The binder, an antibody Fv, covers the N-terminal strand, a hairpin turn and one face of a helix on its target, a bacterial DUF7718 domain-containing protein.

Target sequence: MGEKFWIQDFETGLDRLRVHFISDHGQIKAIFVIQYEAYIDGKWRPIIRFDEAHGFFHKDIMSPSGEKEKIAKSESDKGLALTQAIEDIKNQWRSYRQRYEDKYYGNK

Starting design: VH: QVELVQSGAEVKKPGESLKISCKGSGYTFKLDFIGWVRQAPGKGLEWMGEIAPFISFIEYSPSFQGQVTISADKSISTAYLQWSSLKASDTAMYYCARSSISVIAYDYWGQGTLVTVSS VL: DIALTQPASVSGSPGQSITISCTGTSSDIRLYNDASWYQQHPGKAPKLMIYEASTRPSGVSNRFSGSKSGNTASLTISGLQAEDEADYYCSSWVNSEQIEVFGGGTKLTVL

Here is the predicted structure of the unmutated complex.
Amino acid sequence: MGEKFWIQDFETGLDRLRVHFISDHGQIKAIFVIQYEAYIDGKWRPIIRFDEAHGFFHKDIMSPSGEKEKIAKSESDKGLALTQAIEDIKNQWRSYRQRYEDKYYGNK
Amino acid sequence: QVELVQSGAEVKKPGESLKISCKGSGYTFKLDFIGWVRQAPGKGLEWMGEIAPFISFIEYSPSFQGQVTISADKSISTAYLQWSSLKASDTAMYYCARSSISVIAYDYWGQGTLVTVSS
Amino acid sequence: DIALTQPASVSGSPGQSITISCTGTSSDIRLYNDASWYQQHPGKAPKLMIYEASTRPSGVSNRFSGSKSGNTASLTISGLQAEDEADYYCSSWVNSEQIEVFGGGTKLTVL
Repeated sequence: MGEKFWIQDFETGLDRLRVHFISDHGQIKAIFVIQYEAYIDGKWRPIIRFDEAHGFFHKDIMSPSGEKEKIAKSESDKGLALTQAIEDIKNQWRSYRQRYEDKYYGNK
Repeated sequence: QVELVQSGAEVKKPGESLKISCKGSGYTFKLDFIGWVRQAPGKGLEWMGEIAPFISFIEYSPSFQGQVTISADKSISTAYLQWSSLKASDTAMYYCARSSISVIAYDYWGQGTLVTVSS
Repeated sequence: DIALTQPASVSGSPGQSITISCTGTSSDIRLYNDASWYQQHPGKAPKLMIYEASTRPSGVSNRFSGSKSGNTASLTISGLQAEDEADYYCSSWVNSEQIEVFGGGTKLTVL
């Protein structure tokens, strides 16, 4: 059984991708987390999180209030699911950050 | 069938630049990690680093950080290893190797690129 | 310092079984992913023989087997043949450092 974990800082130094999964016999066994994190107001904050909590793969869109929007993902192949989640963050992290910050600062 | 084809052998002088390539075929390049492994003559395997181009992940061994550049061109499924200024101690065989996100091991290897740096 | 230690050499006669060890220098066994094993004949690229401590890729003879105990992985070759004479390397991904570590290699001689 193999395990891979890494944090990748984006070019800003204030945004990063967290990936943690395990494989067994050449297949993804579990996706512990795929998470976009942003440094906002002195601390690293989870903005987008993919995981398998509750027995299915899903995407949580975090809000500063602590509310989260949970979106079920339909892909049954965990390798493709992991790759698609990373693509989602890579292509959209700036928009996710802006949406979160609008709520964070706009509610002051 | 997965294949990794590396660029040909190089003979260079100290101080010259060099960029060698590793072209993948027979799989989706974007799902994989491409590692670079050095083997000096008569010596063992040394991990230099790896790139996962799809997720813009690059990691270097501390021993090679700042001494080489690993890069990729996703559009042609090619990874690169590059020196701005070669040293005689860079004389070695250089392998590229593929690891998938589901198999955390280098299951396919290029044929190697022999780099000889001599004055 | 995070490393993998292998014996420099091992030898055996045709038909025997031999075992090559690979031991992490750190006693924290969680640092090391389950080991991979590579065979390298002179002048050739390495070939993956075992991954995830004991899994054989397609096309690898069942004479090759892997096991682990604590921070030590073992490669066992049964029914030793002349073509098994090669260098053998273990490796492991070390998550805390985000690096792959290769052992120093073991030269197998078939007498």

Numbering is sequential along each chain. Every structure and outcome here is a computed prediction, not a laboratory measurement.

## Round 1

Problem: Light-chain Thr55, in CDR-L2, grazes target His25. Would you expect Thr55→Val to destabilise the complex?

Solution: No, the complex is likely much more stable, and this becomes the working design. Val55 packs against target His25, as light-chain Tyr51 and Glu52 now do. Replacing a hydroxyl with a methyl probably suits the ring.

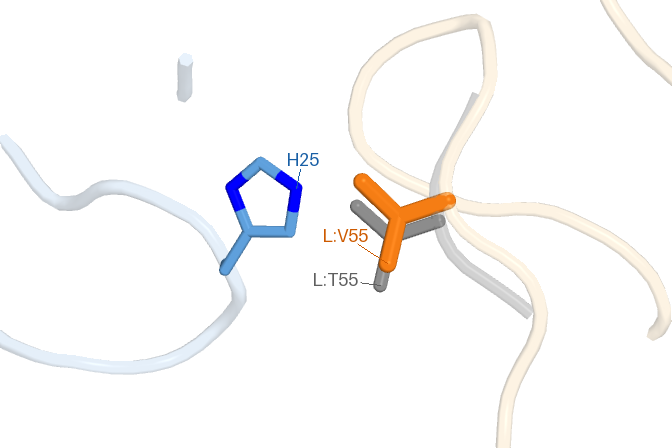
Light-chain Thr55→Val beside target His25, with the old side chain gray, the new orange and target residues blue. Only one of the repeated predictions is pictured each time, with dashes for its possible hydrogen bonds; the text counts only contacts that most of the models share.

## Round 2

Problem: Heavy-chain Ile104, in CDR-H3, lies against target Gly2, Glu3 and Lys4. Does Ile104→Thr help or hurt?

Solution: It hurts predicted binding badly. No reliable bound arrangement emerges, suggesting threonine is too small or polar here.

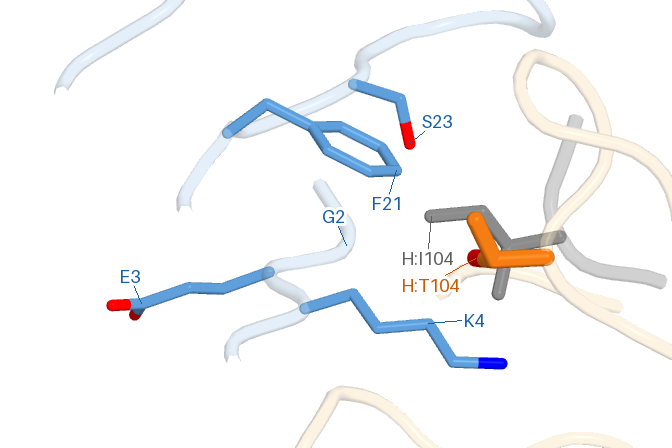
Heavy-chain Ile104→Thr near target Gly2, Glu3 and Lys4.

## Round 3

Problem: Heavy-chain Ser102 hydrogen-bonds to target Ser23 and Gly26 and touches Gln27 and Ile28. Light-chain framework Tyr51 covers target His25 and Gly26. Would you say Ser102→Gly + Tyr51→Glu hurts or helps?

Solution: It hurts modelled binding greatly. Gly102 keeps only its backbone bond to target Ser23, and Glu51 makes no lasting contact. Lost packing at either site could be responsible.

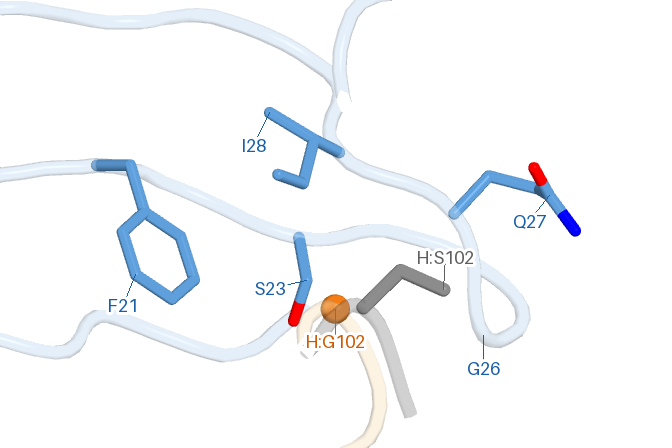
Heavy-chain Ser102→Gly near target Ser23, Gly26 and Ile28.

## Round 4

Problem: Heavy-chain Ile104 rests on target Gly2 through Lys4. Does Ile104→Glu compromise recognition?

Solution: Yes, predicted recognition suffers severely, and the binder's placement becomes uncertain. As with threonine, losing hydrophobic packing is the likely cause.

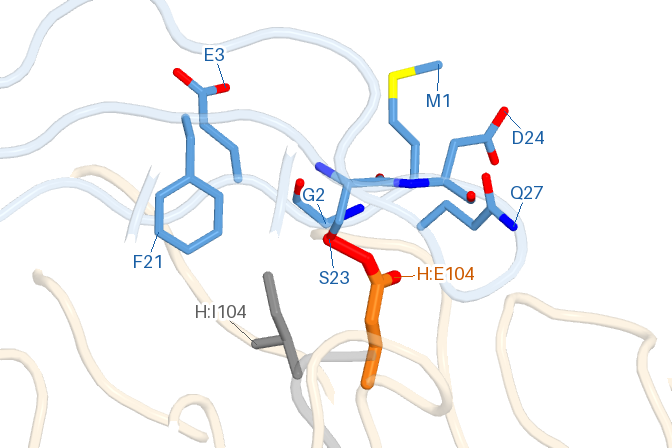
Heavy-chain Ile104→Glu near target Gly2, Glu3 and Phe21.

## Round 5

Problem: Heavy-chain Phe57, in CDR-H2, contacts target Trp6 and Gln8. Does Phe57→Tyr weaken or strengthen the association?

Solution: Neither, by prediction, so Phe57 stays. Tyrosine keeps both contacts, its hydroxyl apparently adding little.

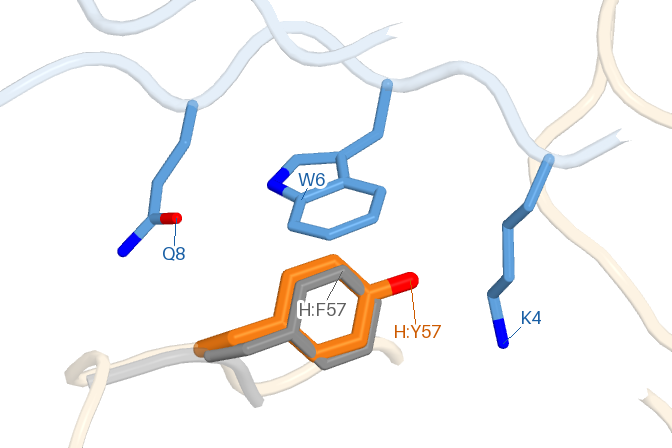
Heavy-chain Phe57→Tyr beside target Trp6 and Gln8.

## Round 6

Problem: Heavy-chain Phe57 meets target Trp6 and Gln8. Light-chain Glu52 touches target Met1, His25 and the like-charged Asp24, and hydrogen-bonds to the His25 and Gly26 backbone. Would you expect Phe57→Thr + Glu52→Leu to destabilise the complex?

Solution: Yes, it is likely greatly destabilised, with no dependable structure. Leucine cannot make glutamate's hydrogen bonds and threonine offers less packing surface; either may matter.

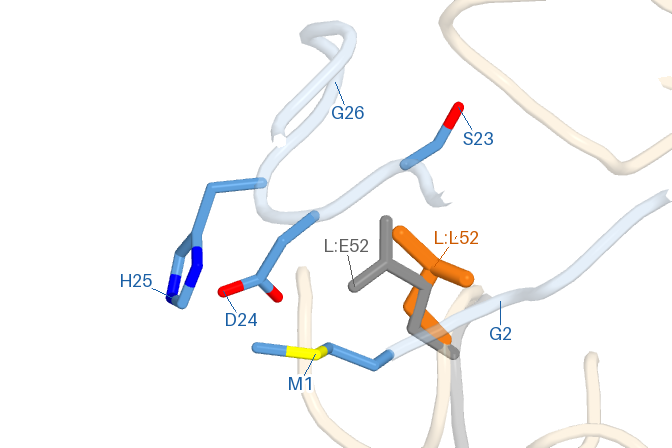
Light-chain Glu52→Leu near target Met1, Asp24 and His25.

## Round 7

Problem: Light-chain Tyr51 leans on target His25 and Gly26. Does Tyr51→Pro help or hurt?

Solution: It hurts predicted binding. Proline loses both contacts, and heavy-chain Ser102 loses its bond to target Gly26. The tyrosine ring probably supports this turn.

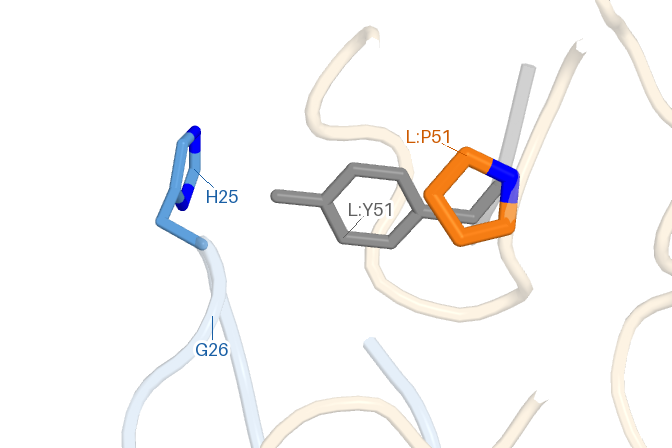
Light-chain Tyr51→Pro near target His25 and Gly26.

## Round 8

Problem: Light-chain Asn33, in CDR-L1, hydrogen-bonds to target Glu3's backbone, while light-chain Tyr51 contacts target His25 and Gly26. Would you say Asn33→Arg + Tyr51→His hurts or helps?

Solution: It hurts computed binding. Arg33 trades the backbone bond for a salt bridge with target Glu3, and His51 only brushes target Gly26. The charge pair apparently cannot offset the losses.

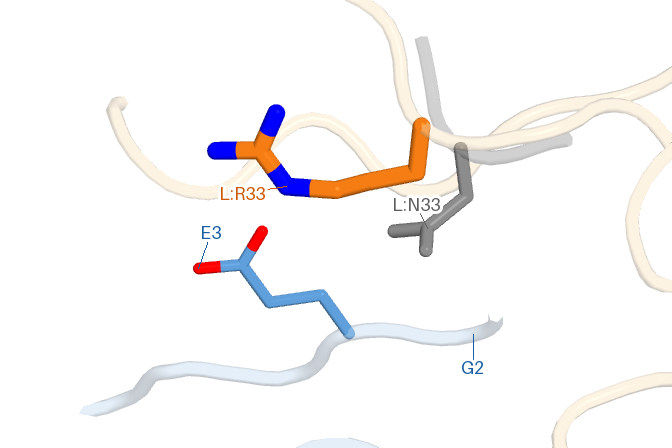
Light-chain Asn33→Arg beside target Gly2 and Glu3.

## Round 9

Problem: Heavy-chain Lys30, in CDR-H1, forms a salt bridge with target Glu87. Does Lys30→His compromise recognition?

Solution: No, predicted recognition is essentially unaffected, and Lys30 stays. Histidine merely skims target Thr83, so the lost bridge probably contributes little.

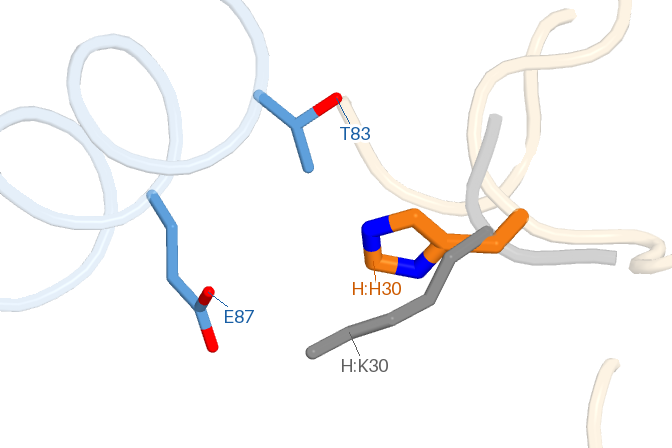
Heavy-chain Lys30→His near target Thr83 and Glu87.

## Round 10

Problem: Light-chain Val55 sits against target His25. Does Val55→Asp weaken or strengthen the association?

Solution: It sharply weakens the modelled association, leaving no trustworthy placement. Alongside threonine's result, this suggests a preference for nonpolar contact here.

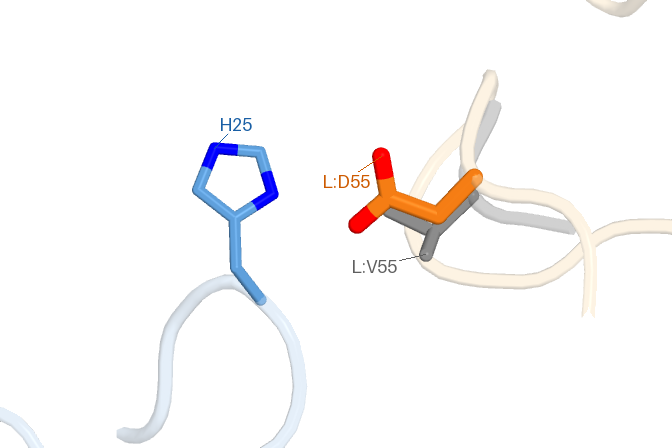
Light-chain Val55→Asp beside target His25.

## Round 11

Problem: Light-chain Asp34, in CDR-L1, hydrogen-bonds to target Met1's backbone. Would you expect Asp34→Asn to destabilise the complex?

Solution: No, it is likely stabilised, and the mutation joins the working design. Asn34 bonds to target Glu3's backbone as light-chain Asn33 lets go, and light-chain Tyr32 engages target Glu3 and Phe5. A neutral amide, able to donate hydrogen bonds, may fit this strand better.

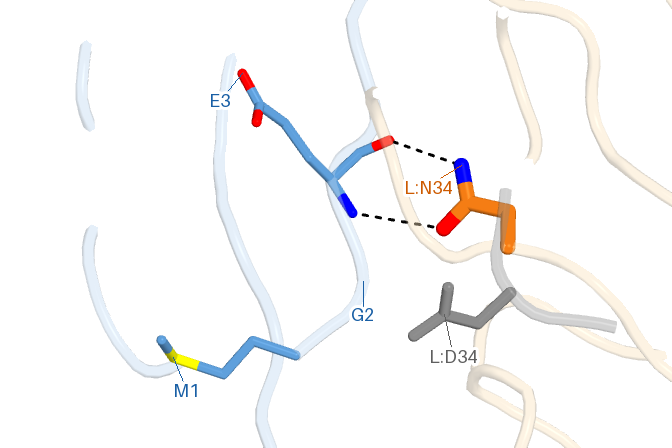
Light-chain Asp34→Asn near target Met1, Gly2 and Glu3.

## Round 12

Problem: In CDR-L3, light-chain Asn95 and Gln98 hydrogen-bond to the target backbone at Glu3, Phe5 and Ile7, and pack along Lys4 through Trp6. Does Asn95→Val + Gln98→Trp help or hurt?

Solution: It hurts predicted binding severely. No convincing complex forms, plausibly because the amides gripping the strand are gone, though neither mutation is tested alone.

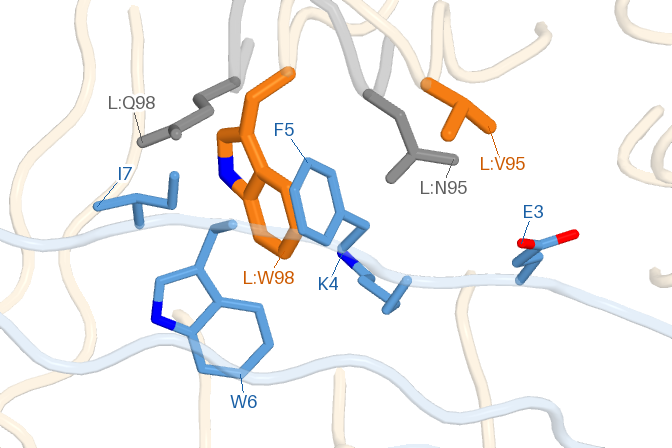
Light-chain Asn95→Val + Gln98→Trp along target Glu3 through Ile7.

## Round 13

Problem: Light-chain Tyr51 covers target His25 and Gly26 and now hydrogen-bonds to His25's backbone. Would you say Tyr51→Trp hurts or helps?

Solution: It hurts expected binding. Tryptophan keeps the packing without the bond, and light-chain Glu52 loses its bond to target Gly26. Tyrosine's size and hydroxyl may both matter.

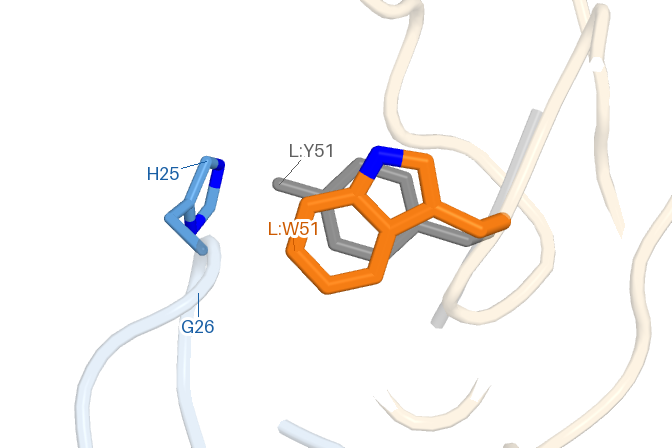
Light-chain Tyr51→Trp beside target His25 and Gly26.

## Round 14

Problem: Heavy-chain Ser102 bonds to target Ser23 and Gly26 and touches Gln27 and Ile28; light-chain Glu100 has no consistent target contact. Does Ser102→Tyr + Glu100→Trp compromise recognition?

Solution: No, predicted recognition improves, and both mutations enter the working design. Tyr102 keeps the backbone bond to target Ser23 and packs against Gly26, Ile28 and Gly79, while Trp100 remains unengaged. Heavy-chain Ile101 gains contacts with target Ser23 and Ile28. Fuller CDR-H3 packing may explain the gain, but the mutations' effects cannot be separated.

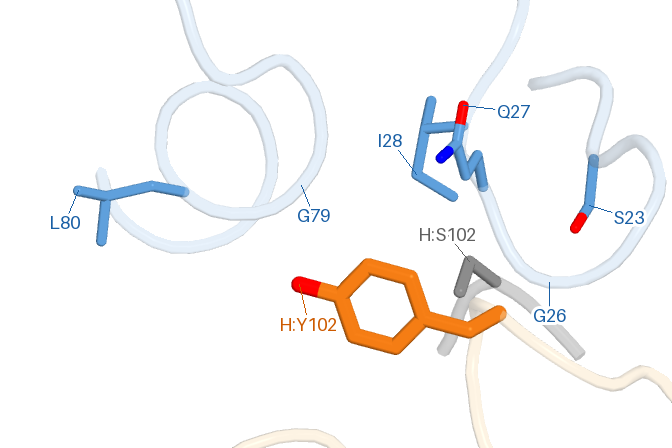
Heavy-chain Ser102→Tyr near target Gly26, Ile28 and Gly79.

## Round 15

Problem: Heavy-chain Phe57 still touches target Trp6 and Gln8. Does Phe57→Leu weaken or strengthen the association?

Solution: Neither, as modelled, so Phe57 remains. Leucine preserves both contacts, suggesting that hydrophobic bulk suffices without a ring.

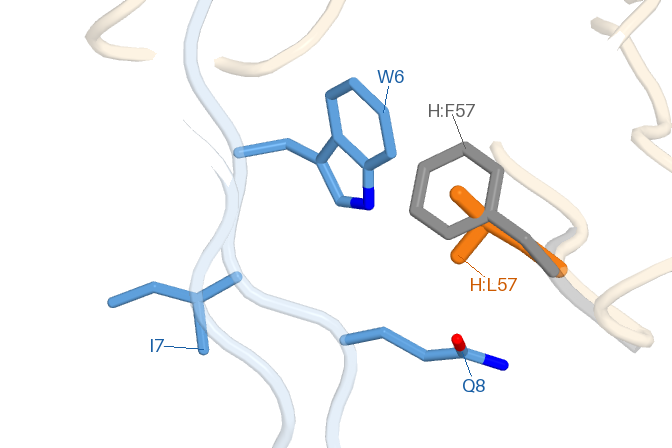
Heavy-chain Phe57→Leu beside target Trp6 and Gln8.

## Round 16

Problem: Light-chain Leu31, in CDR-L1, scarcely reaches target Glu3. Would you expect Leu31→Asn to destabilise the complex?

Solution: No, stability likely stays about the same, and Leu31 is kept. Asparagine is equally peripheral, which probably explains the tolerance.

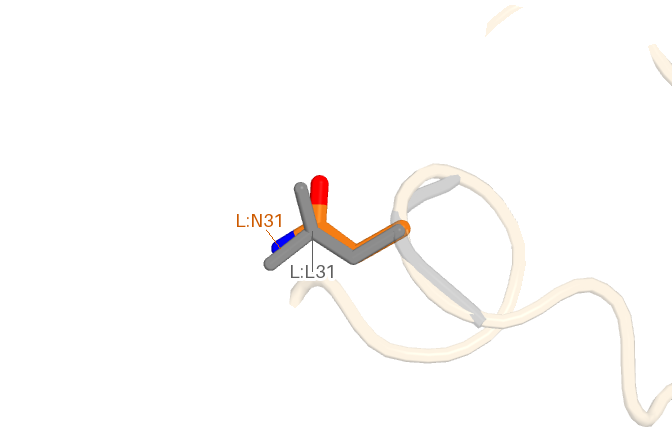
Light-chain Leu31→Asn, with no target residue close enough to draw.

## What the target asks for

The best design carries heavy-chain Ser102→Tyr and light-chain Asp34→Asn + Thr55→Val + Glu100→Trp, and is predicted to bind far better than the start.

Final design: VH: QVELVQSGAEVKKPGESLKISCKGSGYTFKLDFIGWVRQAPGKGLEWMGEIAPFISFIEYSPSFQGQVTISADKSISTAYLQWSSLKASDTAMYYCARSSIYVIAYDYWGQGTLVTVSS VL: DIALTQPASVSGSPGQSITISCTGTSSDIRLYNNASWYQQHPGKAPKLMIYEASVRPSGVSNRFSGSKSGNTASLTISGLQAEDEADYYCSSWVNSEQIWVFGGGTKLTVL

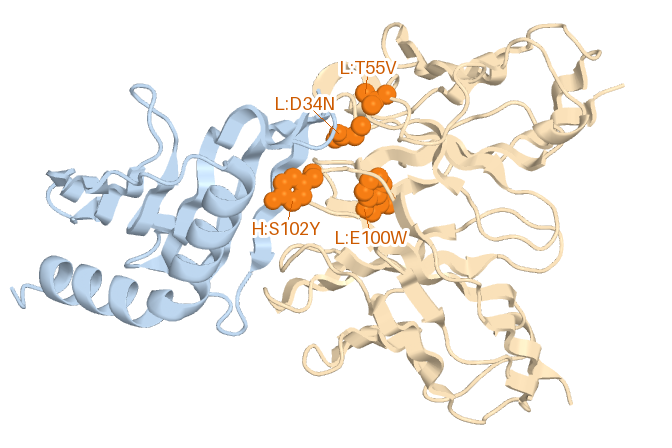
The final complex, with the target pale blue, the binder pale orange and mutated side chains as orange spheres.

Along the target's N-terminal strand, the predictions favor hydrophobic isoleucine at heavy-chain 104 and backbone-bonding amides at light-chain 34 and, judged jointly, 95 and 98. At the target's His25 turn, they favor nonpolar valine at light-chain 55 and tyrosine at light-chain 51. Target Trp6 accepts phenylalanine, tyrosine or leucine at heavy-chain 57. Tyrosine at heavy-chain 102 spans turn and helix, though its support comes from a paired mutation.

Heavy-chain 30 and light-chain 31 appear more forgiving. The predictions argue against polar or acidic residues at heavy-chain 104 and light-chain 55, replacing light-chain Tyr51, or removing the amides at light-chain 95 and 98 together.